# Reading a minibinder interface on a Fusarium Cyanovirin-N domain-containing protein

An arginine flanked by glycines sits in a loop of the target, a Cyanovirin-N domain-containing protein from Fusarium. The starting design, a 92-residue minibinder, meets it with acidic side chains and a tyrosine.

Target sequence: MSTSETYVIRVSCESHEVNGMHVTHNSDKNLILTLDNVGTLDFCLQYNINETALILKDDLRSDFLSVIGPSGRGPYKLRTSPETRPFGIGSMIYHGFSMNVLDDGTGDHLLGIADENINDGHWVAWRNPNGSGEWSVYWVTPRPYNKEDLPGGVPIELILHSKE

Starting binder sequence: LRIRRVSGRGRRAVLRLSLKGLTEDDVAELEKENPELDKLYREYLKLFFKVDNDGIPLTEEELKRYNEVVRKRAEILDKFYPDVIEVIEYDD

Modelled complex:
């Protein structure tokens, strides 16, 4: 293991409310957005030929960054998964992320999804009106019916910031 | 309709649908002609949000319904895209 880049995930958004938030776990281990400066999640890049995976850095087990969604129709919720195979009740789990270097000299990357079935989507921050009031992150493709599933969702960008 | 069995590791017989090779546009076109697909999807989504968003475990009855919904969606999709749809069954 000669080089293992570590990343944190931050939100870039013109909306003042979510801009600058970062990805963390709440007490139930769901991924949420927060401005709190403690408890950031660190991710390590795992290379493979056909996809890029991000593994949560911890001492005991490696959870993968993933999106889980319904059968072929989004929205796809951003979460961690304890292994590469599917778990939970979701129909599809995607581990293939894209990382595009930002043209701003920071070395940061724009995080996206490379999977050919859903790579035309974008990230949305969402507070479920019937939920806890916490912001979650979803990948939403540009089909009209997907807007009905996340009312009031805020389009965002996710930035992978290298910690070195 | 293909069925692939995978170790459940304590997971009950939960069915998962694999859409190998289908895009969301493909699914959307089928749903225009097959409104039962949309109805089943909305029922599935309610259960999905209960578990993944609200953190509430499914009851045994809800899990049975979830599996029924997945199976029914798989059967309908398989009529139009044979050999592309796979149901993944977790054994334990």
């Amino acid at each position: 293991m000669s080089t293992s880049e570590t990343y944190v995930i931050r939100v870039s958004c013109e909306s003042h409310e979510v801009n600058g938030m970062h990805v963390t776990h709440n007490s139930d281990k769901n991924l949420i957005l927060t401005l709190d400066n403690v408890g950031t999640l660190d991710f390590c890049l795992q290379y493979n030929i056909n996809e890029t995976a991000l593994i949560l850095k911890d001492d005991l087990r490696s959870d993968f960054l993933s999106v889980i969604g319904p059968s072929g129709r989004g929205p796809y919720k951003l979460r961690t998964s304890p292994e590469t195979r599917p778990f939970g009740i979701g129909s599809m789990i995607y581990h293939g992320f894209s990382m595009n270097v930002l043209d701003d000299g920071t070395g940061d990357h724009l995080l996206g999804i490379a999977d050919e079935n859903i790579n035309d989507g974008h990230w949305v921050a969402w507070r479920n009106p019937n939920g806890s009031g916490e912001w979650s992150v979803y990948w939403v493709t540009p089909r009209p019916y997907n807007k009905e599933d996340l009312p009031g969702g805020v389009p965002i960008e996710l930035i992978l910031h290298s910690k070195e | 309709l293909r069925i692939r069995r995978v170790s459940g590791r304590g997971r009950r017989a939960v069915l998962r649908l694999s859409l190998k090779g289908l895009t969301e546009d493909d699914v959307a076109e089928l749903e225009k002609e097959n409104p039962e697909l949309d109805k089943l999807y909305r029922e599935y989504l309610k259960l999905f949000f209960k578990v993944d968003n609200d953190g509430i475990p499914l009851t045994e009855e809800e899990l049975k319904r979830y599996n029924e919904v997945v199976r029914k969606r798989a059967e309908i999709l398989d009529k139009f895209y044979p050999d592309v749809i796979e149901v993944i069954e977790y054994d334990d």

All structures and outcomes here are computed predictions, untested by experiment. Each variant is made from and compared with the parent sequence, meaning the best design so far. Mutations always refer to the binder.

## The aromatic patch beside the binder's second helix

Here R16Y/N53W is examined. Predicted binding is essentially unaffected, so the parent sequence stays. On the binder's second strand, position 16 moves from target P86 to F87. On its second helix, W53 trades a hydrogen bond to target Y138 for packing against P75, W126, Y138 and L150. The pose shifts, and losses elsewhere may offset that packing.

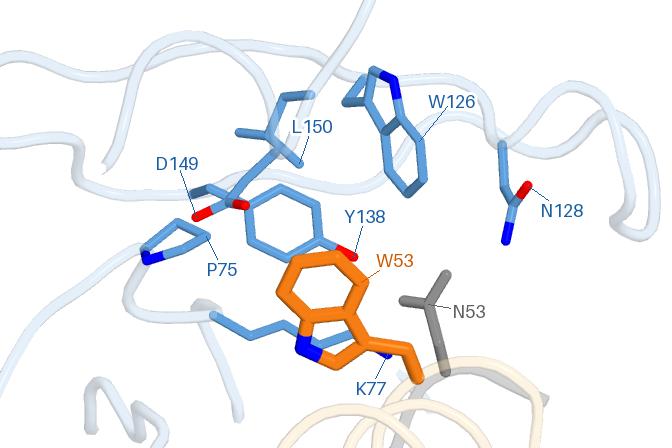
N53W, with the old side chain in gray, the new in orange, and target residues including W126 and Y138 in blue. In every panel, a dashed line is a polar contact in that particular model; the description keeps to bonds found in a majority of the models.

## The binder's first helix and the arginine loop

Predicted binding by the L19S/E24L variant trails that of the parent sequence. Binder L19 originally lies against target S71 and G72, while E24, on the first helix, hydrogen-bonds to target G74, Y76 and T141 and pairs with R143. Leucine cannot supply those polar contacts, but the variant has no reliable pose, and neither mutation can be blamed alone.

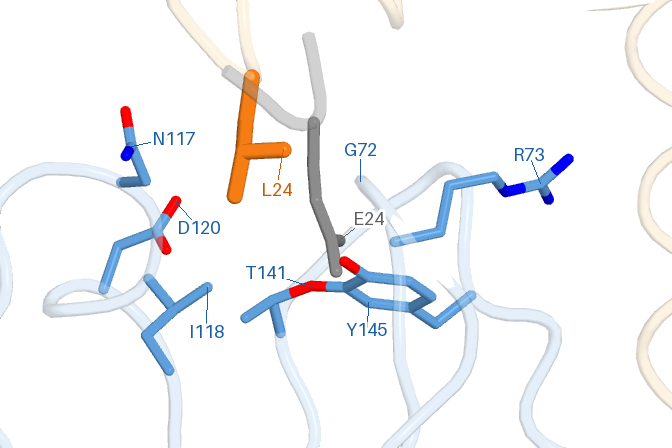
E24L near target R73, I118 and T141.

E24Y/Y66F is a probable impairment to binding. It removes the charge at position 24 and, on the third helix, the hydroxyl suited to bonding with the backbone of target I89. Either loss could matter, though the modelled placement is too uncertain to tell.

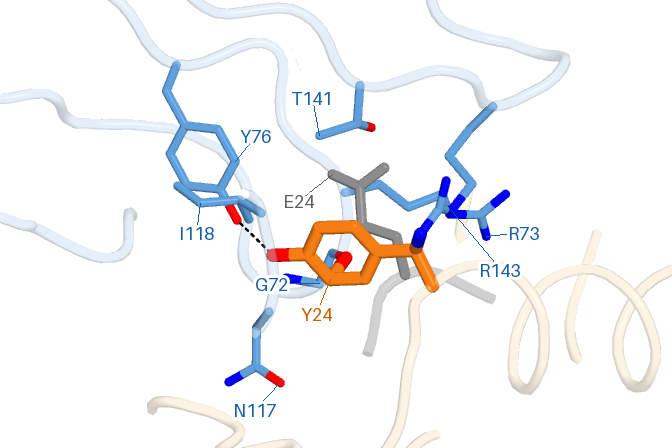
E24Y near target Y76, T141 and R143.

For the mutation E31W, the prediction is weakened binding relative to the parent sequence. Binder E31, on the first helix, forms a salt bridge with target R73, the loop arginine. No dependable pose emerges for the variant, but a bulky, neutral ring is plausibly a poor substitute for that charge pair.

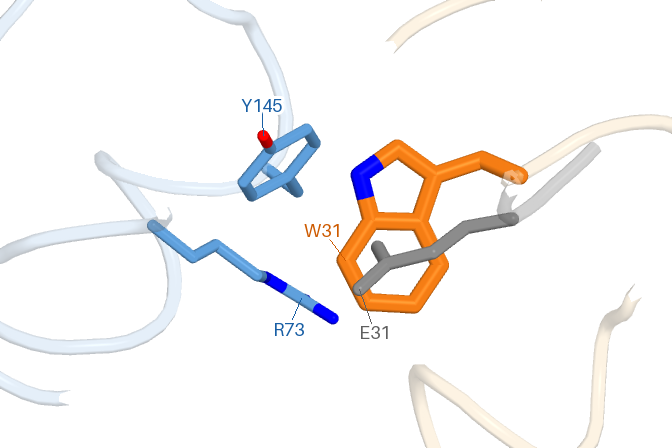
E31W laid onto the parent sequence's pose, with target R73 and Y145.

Binding is evaluated for E24S, which is predicted to help greatly, and this variant becomes the parent sequence. The glutamate's polar network disappears. Instead, S24 makes a backbone-to-backbone hydrogen bond with target E116 and rests against N117 and D120, while binder L22 gains a backbone bond to target N117. A small side chain probably lets the backbones approach, so even a well-connected residue can be worth replacing.

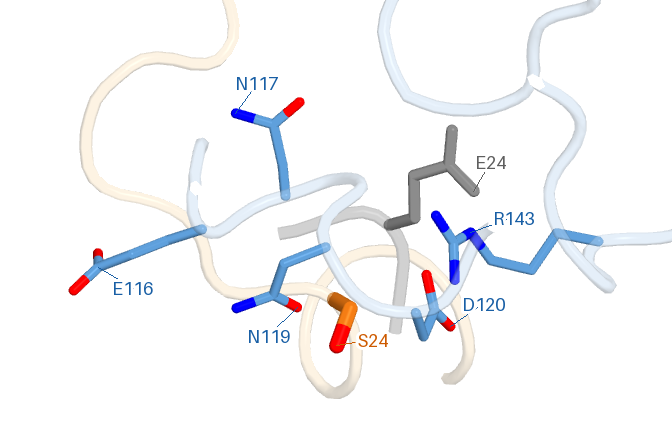
E24S with the old binder laid onto the new pose, near target E116, N117 and D120.

## The binder's second strand and second helix

Next, L17I is examined. Predicted binding is sharply diminished. This strand residue keeps its backbone hydrogen bond to target S71 but loses its packing there and its bond to S91. The backbone links from binder L22 and S24 also vanish. Isoleucine branches closer to the backbone than leucine, which may disturb the fit in this sequence context.

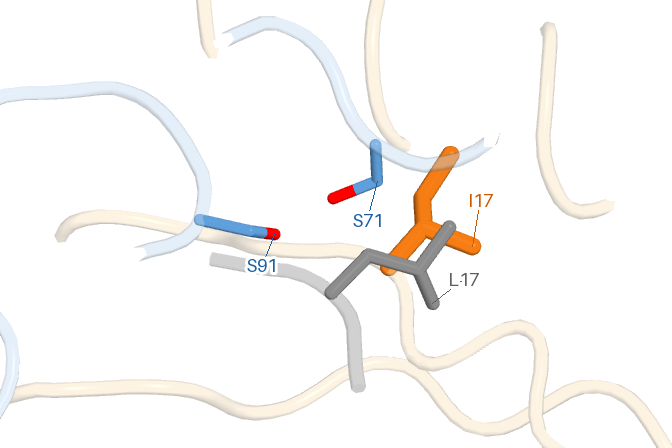
L17I beside target S71 and S91.

Modelled binding by the R16E/A28S variant resembles that of the parent sequence, which is retained. Position 16 exchanges hydrogen bonds to the backbone of target G88 and G90 for bonds to S91 and M92. On the first helix, S28 adds a bond to target R143. New hydrogen bonds need not bring a net gain, perhaps because polar groups must shed water to form them.

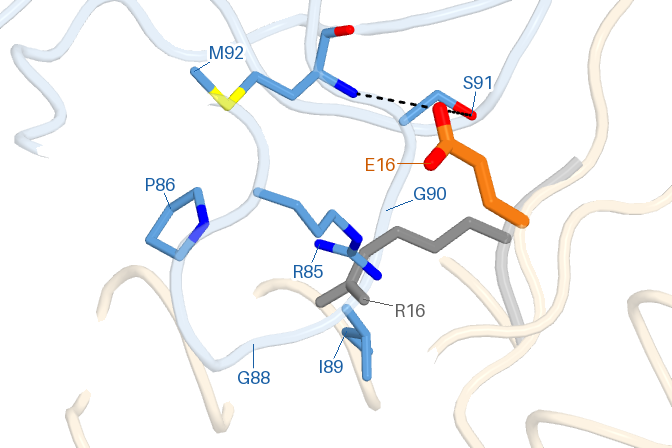
R16E near target G88, G90, S91 and M92.

S24M/F48W/F49R/D52E probably impairs binding. M24 loses the backbone bond to target E116. On the second helix, W48 extends its packing to target P70 and G90, R49 leaves target W126, Y138 and L150 for a salt bridge with D149, and E52 keeps the salt bridge to target R79 but not K77. The pose shifts as well, and the cost cannot be assigned to any one mutation.

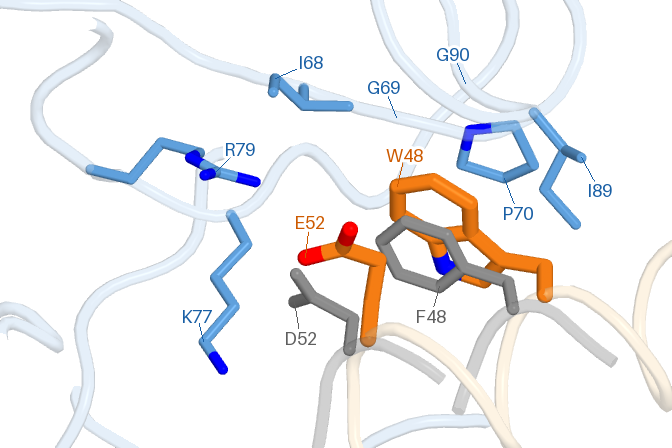
F48W and D52E with target I68, P70, K77, R79 and I89.

For R16Y/L17I/L22V/D52E, the prediction is improved binding, and all four mutations enter the parent sequence. Y16 lies against target P86 without the arginine's hydrogen bonds, and I17 both packs against and bonds to target S71. V22, in a loop, bonds through its backbone to target N117, while E52 pairs with target R79. Nearby, binder G21 bonds to target E116, and the S24 backbone switches to target N117. L17I is very unfavorable alone, so its effect appears to depend on the accompanying mutations.

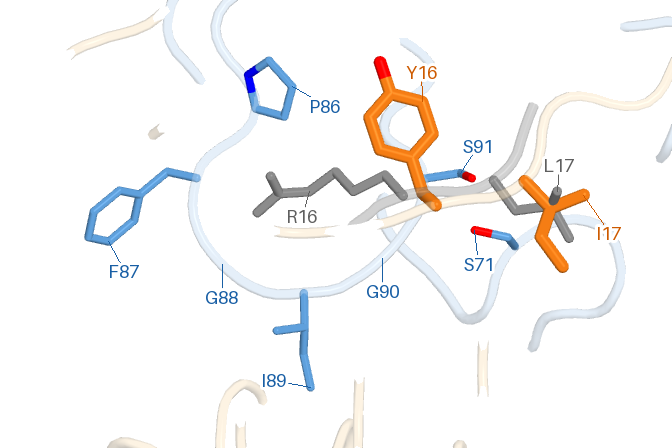
R16Y and L17I with target S71, P86 and S91.

## The rim and center of the interface

Here R11M is examined. Predicted binding is diminished. Neither the arginine nor the methionine at this binder loop position touches the target consistently, so the contacts do not explain the result.

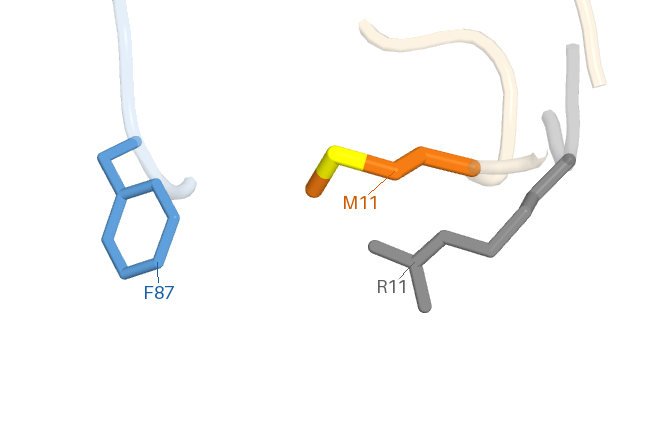
R11M with target F87.

Computed binding by the I17T/E31W/Y41W/F48D variant falls far behind that of the parent sequence, and its pose is unresolved. In the parent sequence, I17 meets target S71, E31 and Y41 engage target R73, and F48 covers target I68, G69, P70 and I89. Placing aspartate on that nonpolar surface is probably costly, although only E31W has also been tried alone.

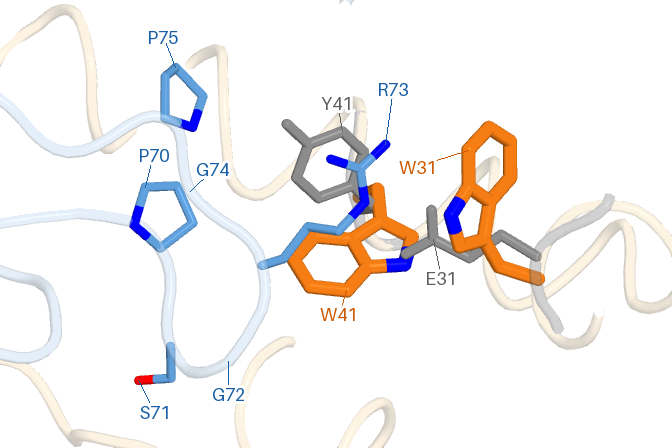
Y41W and E31W laid onto the parent sequence's pose, with target P70, R73 and G74.

A28K/F48Y is a probable large impairment to binding. K28 touches target P142 in place of R73 and R143, and binder S24 and V27 also lose contact with target R73. Y48 gains hydrogen bonds to the backbone of target I68 and K77 but leaves I89. A long, positive side chain near arginines may be unwelcome, as may a hydroxyl in a snug site; this pair does not separate the two.

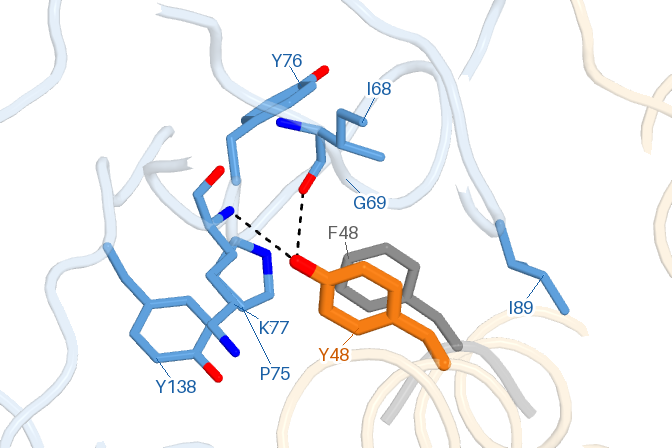
F48Y among target I68, K77, I89 and Y138.

For D25S/Y44E, the prediction is stronger binding, and both mutations are carried forward. On the first helix, D25 sits near the like-charged target D120, whereas S25 hydrogen-bonds to it. On the second, E44 keeps the tyrosine's contact with target P70 but gives up S71, whose backbone now bonds to the binder's own R73. Relief of charge repulsion is a plausible explanation, though neither mutation is tested alone.

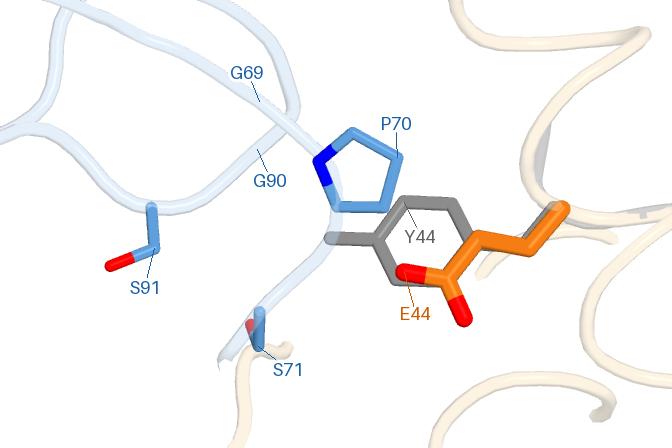
Y44E beside target P70 and S71.

## Around target W126 and Y138

Binding is evaluated for F49W/L63I, which is predicted to hurt. W49 stays against target Y138 and L150 but exchanges P75 for W126. On the third helix, L63 only grazes target I89, and I63 has no consistent partner. Packing of binder Y16 and E31 is also reduced, so the larger ring may alter the seating, although L63I could contribute.

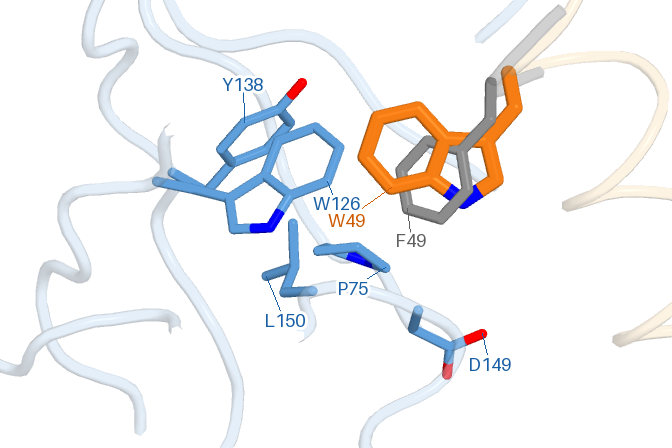
F49W among target P75, W126, Y138 and L150.

Here L19S/N53L is examined. Predicted binding is diminished. The backbone bond from binder position 19 to target N117 fades to a glancing contact. L53 still rests against target W126, but its side chain cannot hydrogen-bond to Y138. Binder Y16 also loses its packing against target P86 and S91. Either mutation could be responsible.

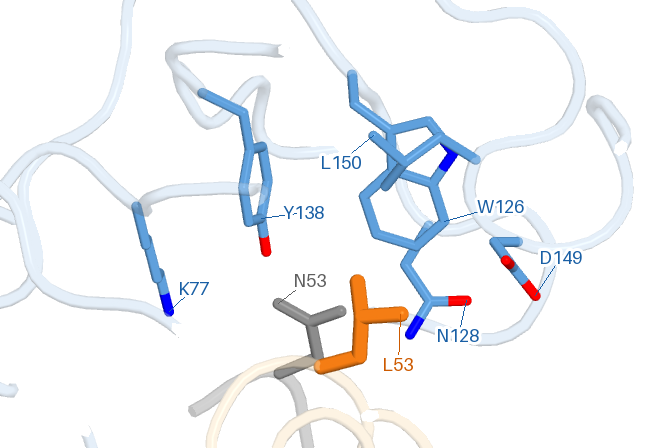
N53L beside target W126 and Y138.

## The whole interface

The best design overall carries R16Y/L17I/L22V/E24S/D25S/Y44E/D52E. It is predicted to bind far better than the start, and its interface is modelled with confidence.

Final binder sequence: LRIRRVSGRGRRAVLYISLKGVTSSDVAELEKENPELDKLYREELKLFFKVENDGIPLTEEELKRYNEVVRKRAEILDKFYPDVIEVIEYDD

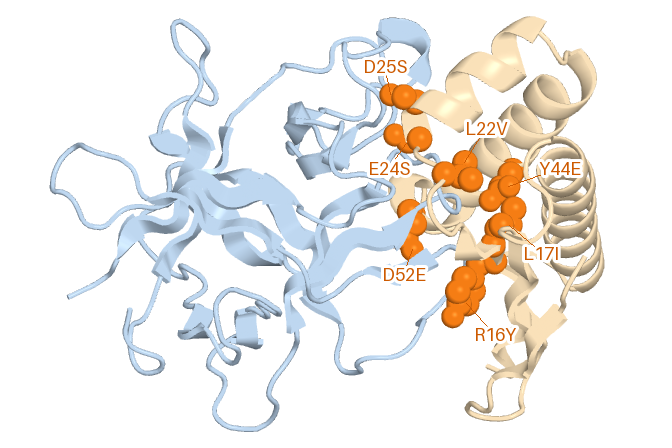
The final complex, with the target in pale blue, the binder in pale orange, and side chains that differ from the start as orange spheres.

The predictions favor a small residue at binder position 24, where serine gives the only isolated gain and the backbone lies against target N117. Beside it, a neutral hydrogen-bonding residue at 25 appears to suit target D120. Target R73 is served by an acidic residue at binder position 31, with tyrosine at 41 alongside.

Along the second helix, the favored design keeps phenylalanine at 48 for the nonpolar surface around target I68 and I89, and at 49 for target Y138 and L150. An acid at 52 pairs with target R79, and asparagine at 53 bonds to target Y138. Binder position 16 appears tolerant, whereas 17 depends on context.

The predictions argue against tryptophan at binder position 31 and methionine at 11. Less certainly, because the evidence comes from combined mutations, they disfavor bulky residues at 24, serine at 19, lysine at 28, leucine at 53, and replacing the phenylalanine at either 48 or 49.